# Nanobody designs against a Siphonobacter TonB-dependent receptor

The target is a TonB-dependent receptor from an unclassified Siphonobacter.

Target sequence, possibly a single domain: MTIEGQLVTRQNQPISDATILIQSGPGAFAEVAALTDANGKFSLSGLNQPGDYQVLVTTTVQQKSFTVHVPATSQTFVL

Starting nanobody, numbered sequentially along the chain: QVQLQESGGGSVQAGGSLKLSCAASGRTDSIRFMGWFRQAPGQDREFVATIIYGTVALYADSVKGRFTISRDNAKNTGYLQMNSLKPEDTAVYYCAATEGLSLRELREGGYWGQGTQVTVSS

Backbone model:
């Protein structure tokens, strides 16, 4: 199972090179992390269970957590 | 195009410390993830720690609070400081690196060192 999406500013500008990882959720996920690409897109693959995940986004200036209910459609995370 | 060389392994008594080094050479400017995996006899290779762009660190639950990963970008060298070592930490430790955008790409398609033995006796 996979969490996919895009990271943007409140002005809908993509945020590249941000770190995306799982803070908490069901099952084993300690090895799930990704970076956003030039268009702010990311993919966290290797999730083994459906349920609620806390996804931590880290940039050079801030961190913010998002709740994702897996299985999920593509996410838009706004910082 | 990236070569990795581990050093710093050895034998230590439980409660001791070791510092592993991973020197990278070649086209190192594009490395996004650098990390450590370990494999004990009869076990699957397991994730230990990764550092992302030299700033964000992620640890396996079994080593949190005891191990610290870092990277010196000027020397293209990663480090794993291992404190409060336990016999369960005995394994071959592998350095890995990738240009990819995910930890899965580190695990499945990264560059790998040849490994360094860490032995912790009780």
């Amino acid at each position: 199972m996979t969490i996919e999406g895009q990271l943007v500013t409140r002005q809908n500008q993509p945020i590249s090179d941000a770190t995306i990882l799982i803070q908490s959720g069901p099952g084993a996920f300690a090895e799930v992390a990704a970076l956003t690409d030039a268009n702010g897109k990311f993919s966290l693959s290797g999730l083994n269970q459906p349920g609620d995940y806390q996804v931590l986004v880290t940039t050079t200036v801030q961190q913010k957590s998002f709740t994702v209910h897996v299985p999920a459609t593509s996410q838009t995370f706004v910082l | 195009q990236v070569q990795l060389q581990e050093s710093g392994g050895g034998s230590v008594q439980a409660g001791g410390s070791l510092k592993l080094s991973c020197a990278a050479s070649g086209r190192t400017d594009s490395i996004r993830f650098m990390g450590w995996f370990r494999q004990a006899p009869g076990q699957d290779r397991e994730f230990v720690a990764t550092i992302i762009y030299g700033t964000v660190a992620l640890y396996a639950d079994s080593v949190k609070g005891r191990f610290t990963i870092s990277r010196d970008n000027a020397k293209n060298t990663g480090y794993l400081q291992m404190n409060s070592l336990k016999p369960e930490d005995t394994a071959v430790y592998y350095c890995a690196a990738t240009e990819g955008l995910s930890l899965r790409e580190l695990r499945e398609g990264g560059y790998w060192g040849q490994g360094t033995q860490v032995t912790v006796s009780s």

All structures and binding outcomes described here are computational predictions, and none comes from an assay.

## Design 1: R32Y+R104G

R32Y+R104G is a predicted loss for binding relative to the starting nanobody, which remains the incumbent. Originally, R32 in CDR1 rests against target L35, while R104 in CDR3 only grazes target S45. The variant has no reliably modelled binding position. It removes positive charge from both loops and introduces a flexible glycine, but the effects of the two mutations cannot be separated.

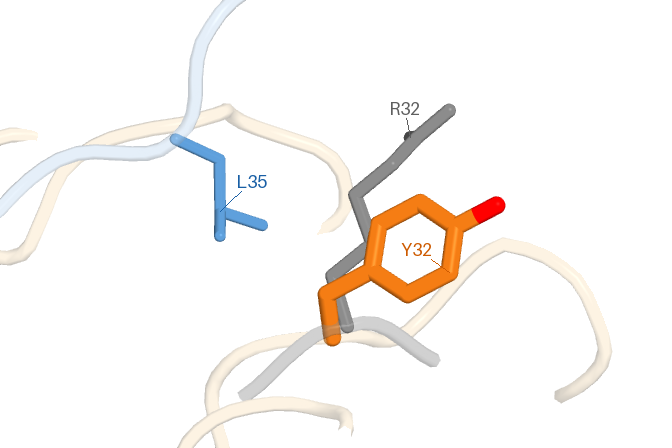
R32Y beside target L35, with the old side chain in gray, the new one in orange and the target in blue. Each close-up shows one of several predicted models, with close polar atoms joined by dashes; only those that persist from model to model count as bonds in the text.

## Design 2: R32L+L103I

The R32L+L103I change appears to hurt predicted binding severely. In the incumbent, R32 touches target L35, and L103 in CDR3 lies against target E31 and A33, forming a backbone-to-backbone hydrogen bond with the latter. The mutant cannot be placed with confidence. Isoleucine branches closer to the backbone than leucine and might disturb that pairing, although R32L could also be responsible.

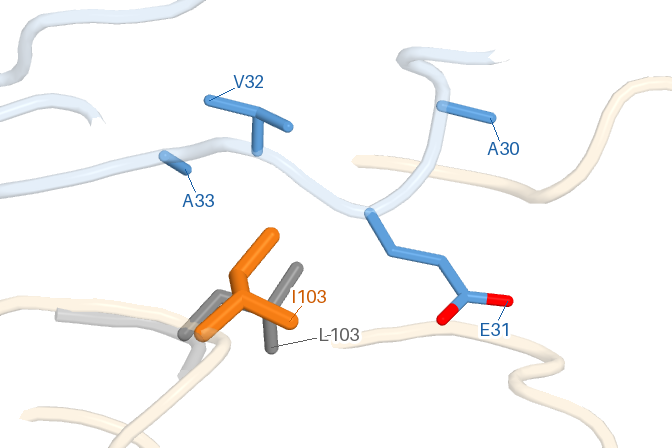
L103I superimposed on the incumbent's pose, with target A30, E31, V32 and A33.

## Design 3: L101V

The result for L101V is that predicted binding deteriorates sharply. L101 in CDR3 contacts target L35 and D37, and its backbone hydrogen-bonds to that of L35. With valine, no dependable complex emerges. Both residues are hydrophobic, so the likely difficulty is valine's shorter reach or its branching next to the paired backbone.

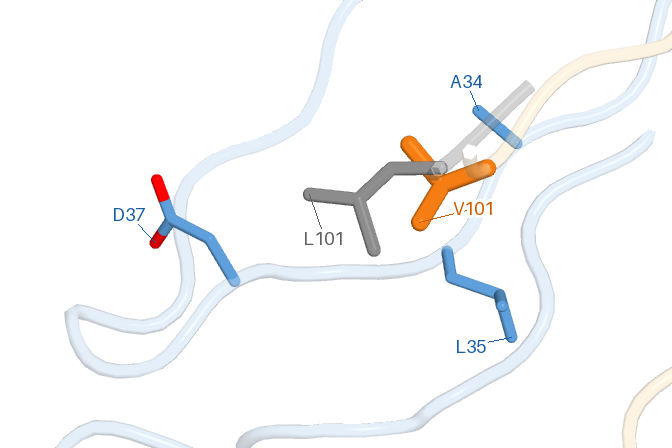
L101V overlaid on the incumbent's pose, with target A34, L35 and D37.

## Design 4: L58I

L58I is a predicted gain for binding and is carried forward. Leucine at this CDR2 position only skims target L21, A30 and A33, whereas isoleucine settles against L21. Elsewhere, binder Y53 loses its packing against target D17 but keeps its hydrogen bond there. The closer hydrophobic fit at position 58 plausibly outweighs that loss.

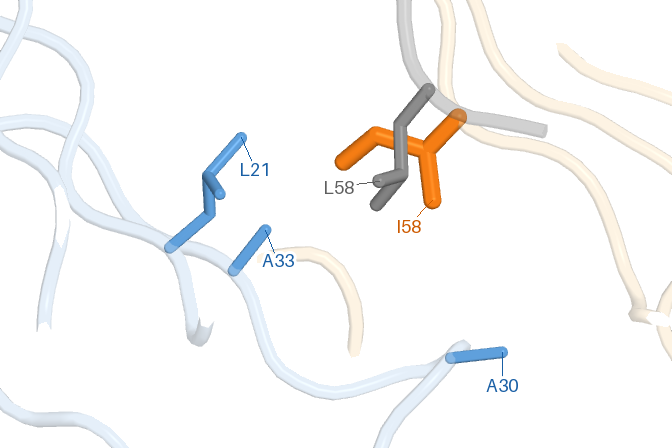
L58I with target L21, A30 and A33.

## Design 5: R107P

The R107P change is expected to hurt binding greatly. R107 in CDR3 forms a salt bridge with target E31, and the proline variant yields no trustworthy bound structure. Proline cannot supply the charge, and it also constrains the backbone, so the cause may be the missing ion pair, an altered loop shape or both.

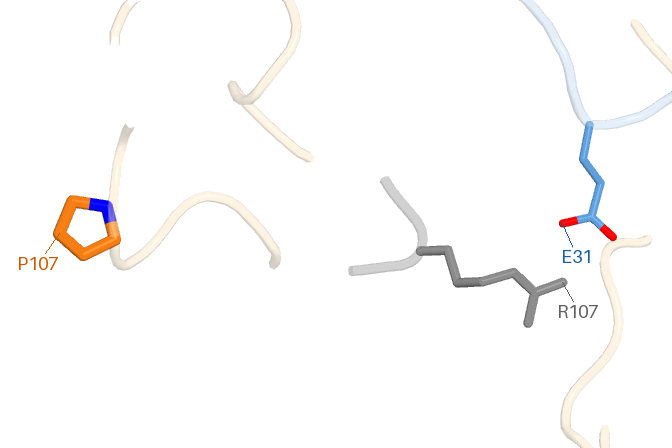
R107P placed on the incumbent's pose, beside target E31.

## Design 6: Y53H+L103R

For Y53H+L103R, the finding is that modelled binding falls steeply. Y53 in CDR2 hydrogen-bonds to target D17 and leans on L35, but histidine scarcely reaches either. Binder R103 retains the backbone pairing with target A33 and the contact with E31, adding a hydrogen bond to the E31 backbone, yet it lacks leucine's packing against A33.

Binder R32 gains a salt bridge with target D17. However, binder I58 and S102 lose their packing against target L21 and A34, respectively, and binder R104 loses a hydrogen bond to target S45. The new polar interactions apparently fail to offset this widespread loosening.

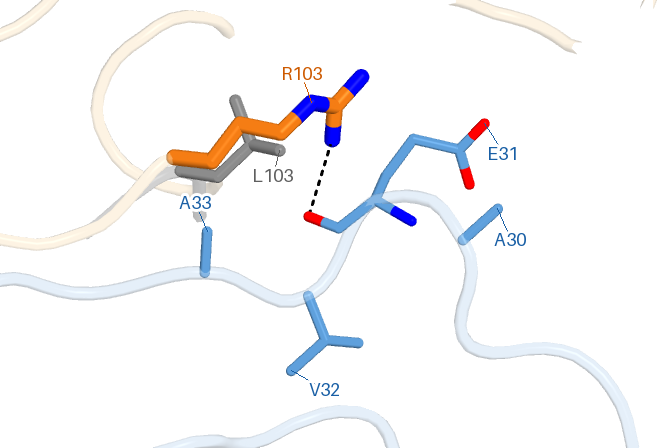
L103R with target A30, E31, V32 and A33.

## Design 7: I52Y+L103I

I52Y+L103I amounts to a large loss in predicted binding. The incumbent sets I52 of CDR2 against target L35, and its L103 against target E31 and A33; the variant's position on the target is uncertain. Tyrosine may be too bulky at binder position 52. L103I also appears in design 2, which casts suspicion on it without isolating its effect.

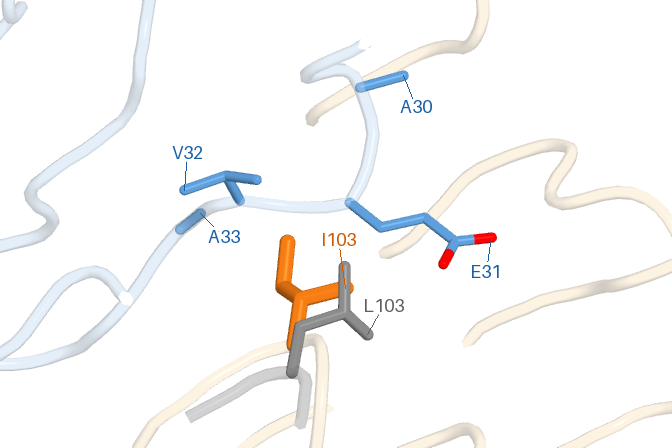
L103I with target A30, E31, V32 and A33.

## Design 8: Y53L+L101R

The Y53L+L101R change appears to help modelled binding, and both mutations join L58I in the incumbent. Binder L53 preserves the contact with target L35 but gives up tyrosine's hydrogen bond to D17. That target aspartate now forms a salt bridge with binder R101, which keeps leucine's interactions with target L35 and D37. The arginine also touches target T36 and hydrogen-bonds to its backbone. Contact with target A34 passes from binder S102 to binder F33.

Arginine plausibly suits this site because its aliphatic stem can cover target L35 while its charged tip reaches D17. Neither mutation is tested alone, so the improvement belongs to the pair.

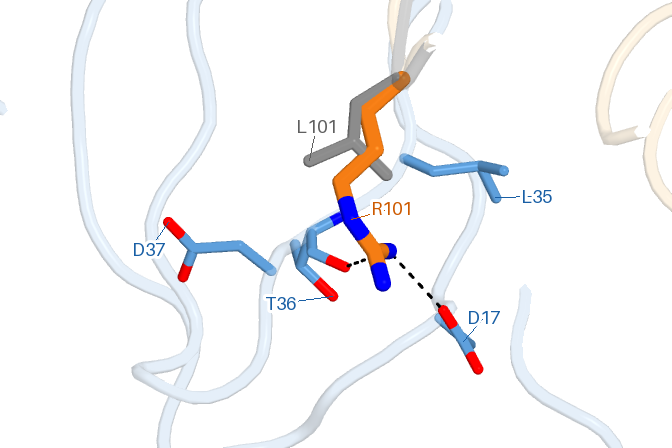
L101R with target D17, L35, T36 and D37.

## Design 9: R32E+I58Y

The result for R32E+I58Y is that predicted binding improves, making this the new incumbent. Binder I58 touches target L21 and A30, whereas Y58 spreads across target L21, I22, E31, V32 and A33 and hydrogen-bonds to the backbones of I22 and V32. Binder E32 largely withdraws from target L35.

Nearby, binder I52 picks up target T19, and binder S102 takes target A34 back from binder F33. Framework residue F47 loses target A30, and binder R101 loses target D37. Tyrosine's broad ring and hydrogen-bonding capacity offer a likely explanation for the gain, although the charge reversal at binder position 32 may contribute.

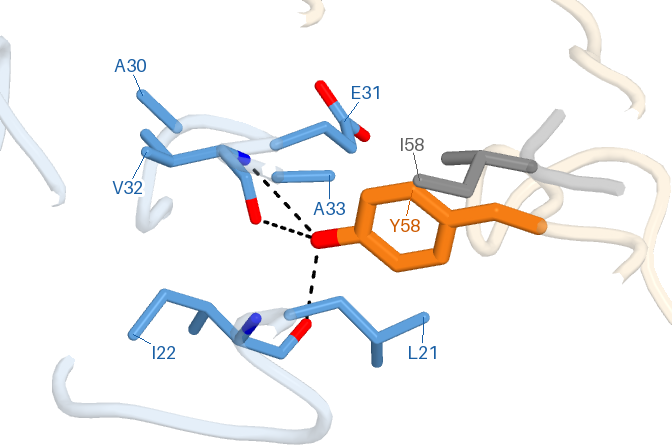
I58Y with target L21, I22, A30, E31, V32 and A33.

## Design 10: F33W+Y58G

F33W+Y58G is a heavy loss for computed binding. F33 in CDR1 sits against target A33 and L35, while binder Y58 spans the target strands containing L21 and V32. No convincing binding mode is found for the mutant. Glycine removes the whole tyrosine side chain and tryptophan may crowd its site, either of which could account for the decline.

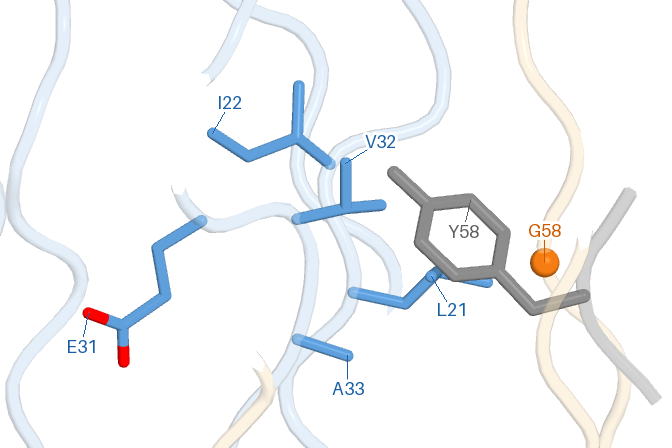
Y58G with target L21, I22, E31, V32 and A33.

## Design 11: E32R+R101Y

The E32R+R101Y change is predicted to hurt binding badly. Binder R32 recovers its contact with target L35, and binder Y101 lies along target L35, T36 and D37 with the backbone pairing intact. However, the salt bridge to target D17 and the hydrogen bond to the T36 backbone disappear.

Binder F33 gains target A34 and binder L53 gains target D17, while binder I52 loses target T19. The added packing seems a poor substitute for pairing the aspartate with a positive charge, though the effect of E32R is unresolved.

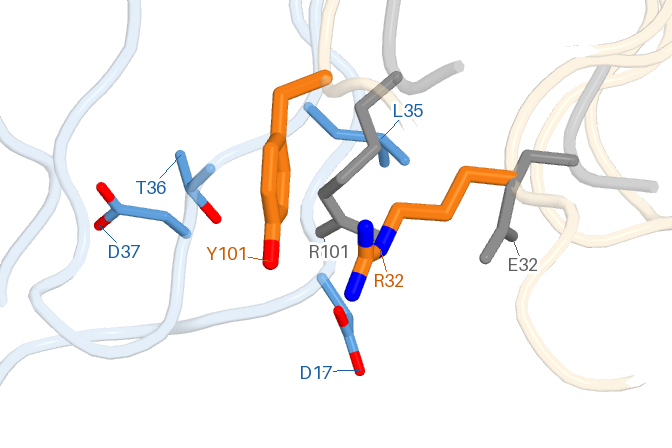
E32R+R101Y with target D17, L35, T36 and D37.

## Design 12: L103A

For L103A, the conclusion is that predicted binding drops markedly. Alanine keeps the backbone hydrogen bond with target A33 and still touches E31, but no longer packs against A33. Binder Y58 also loses its packing against target I22.

In exchange, binder F33 reaches target A34, binder Y58 hydrogen-bonds to the backbone of target F29, and binder R107 regains a salt bridge with target E31 that the incumbent lacks. These additions do not rescue the design, suggesting that leucine's hydrophobic coverage matters beyond the backbone pairing.

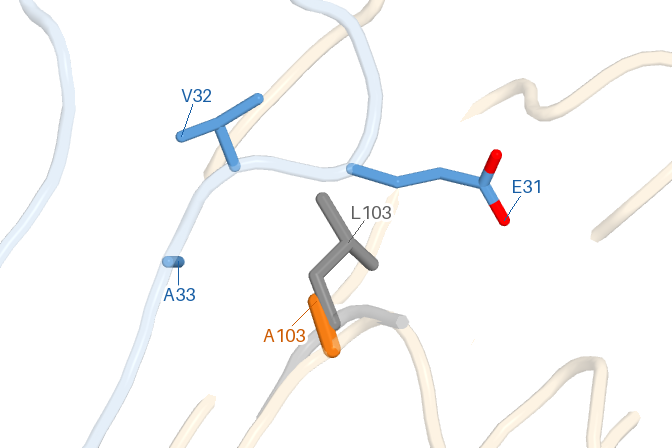
L103A with target E31, V32 and A33.

## Design 13: V56Y

V56Y represents a major loss for modelled binding. V56 in CDR2 nestles against target T19 and T58. Tyrosine retains target T58 and hydrogen-bonds to the backbone of T59, but abandons T19. Binder I52 also loses target T19, and binder Y58 stops packing against target I22. The larger ring probably displaces its neighbours at a cost the new hydrogen bond cannot repay.

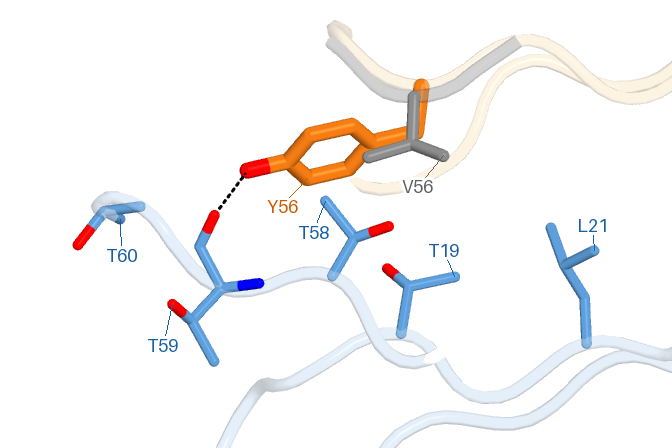
V56Y with target T19, L21, T58, T59 and T60.

## Design 14: F33Y

The F33Y change appears to hurt predicted binding drastically. Binder F33 covers target A33 and L35, whereas the tyrosine variant cannot be reliably positioned. The only chemical difference is a hydroxyl group, which may lack either room or a hydrogen-bonding partner against these nonpolar side chains.

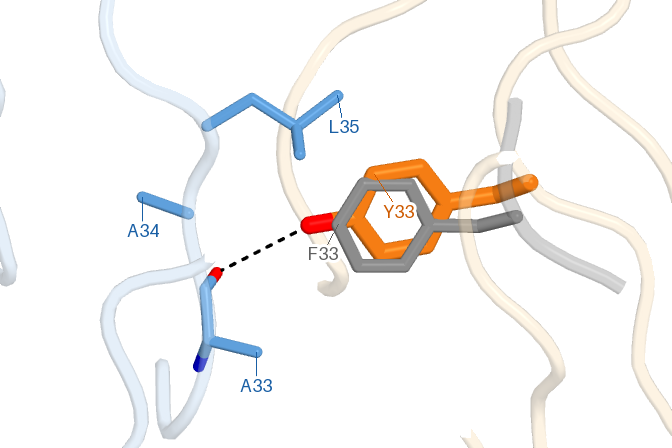
F33Y with target A33, A34 and L35.

## Design 15: F33H+R104N

The outcome for F33H+R104N is that computed binding deteriorates severely. The incumbent's F33 contacts target A33 and L35, and its R104 hydrogen-bonds to target S45. The mutant complex is too uncertain for new contacts to be assigned. Histidine may be too polar for the hydrophobic patch, consistent with F33Y, and asparagine may be too short to reach the serine.

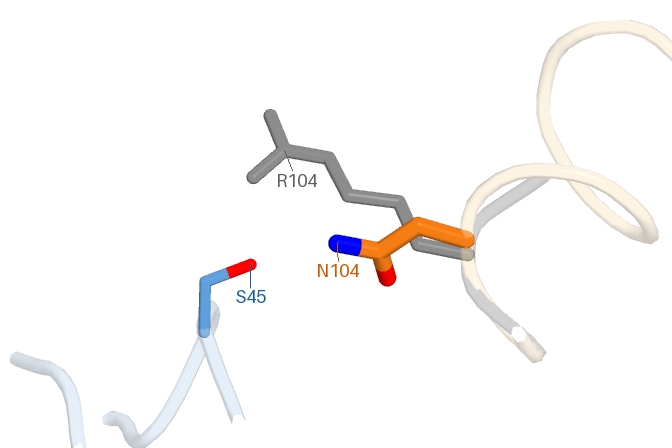
R104N superimposed on the incumbent's pose, beside target S45.

## Design 16: L53I

L53I is essentially neutral for predicted binding, and the incumbent keeps leucine. Both isomers rest against target L35, suggesting that this contact is fairly insensitive to where the side chain branches.

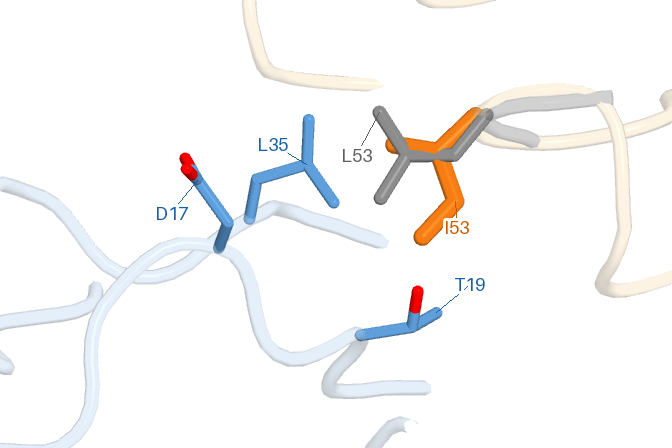
L53I with target D17, T19 and L35.

## Final design and target preferences

The best design overall is design 9, which carries R32E+Y53L+L58Y+L101R relative to the start. It is predicted to bind far better than the starting nanobody, and its interface is modelled with confidence.

Final sequence: QVQLQESGGGSVQAGGSLKLSCAASGRTDSIEFMGWFRQAPGQDREFVATIILGTVAYYADSVKGRFTISRDNAKNTGYLQMNSLKPEDTAVYYCAATEGRSLRELREGGYWGQGTQVTVSS

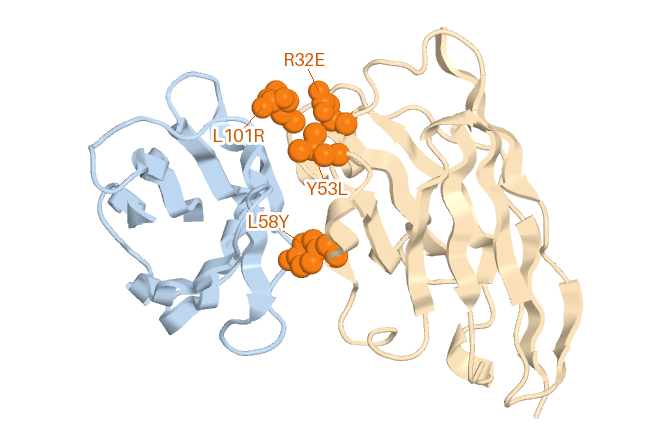
The final complex, with the target in pale blue, the binder in pale orange and side chains that differ from the start as orange spheres.

The predictions favor a binder that pairs its CDR3 backbone, at positions 101 and 103, with target L35 and A33 and surrounds those residues with closely fitting hydrophobic side chains. Single mutations support phenylalanine at binder position 33 and leucine at 103. Isoleucine at 52 and either leucine or isoleucine at 53 add to the cover over target L35, while a compact valine at binder position 56 fits target T19 and T58.

Around this core, the favored binder uses tyrosine at 58 to engage the target strands bearing I22 and V32, and arginine at 101 to meet target D17. Both preferences are inferred from paired mutations. Binder F47, S102 and R104 extend the interface to target E31, A34 and S45, respectively.

The predictions disfavor added polarity at binder position 33, a bulky ring at 56, a short branched residue at 101, truncation at 103 and proline at 107. They also caution against gaining a hydrogen bond or salt bridge at the expense of close packing against target A33 or T19.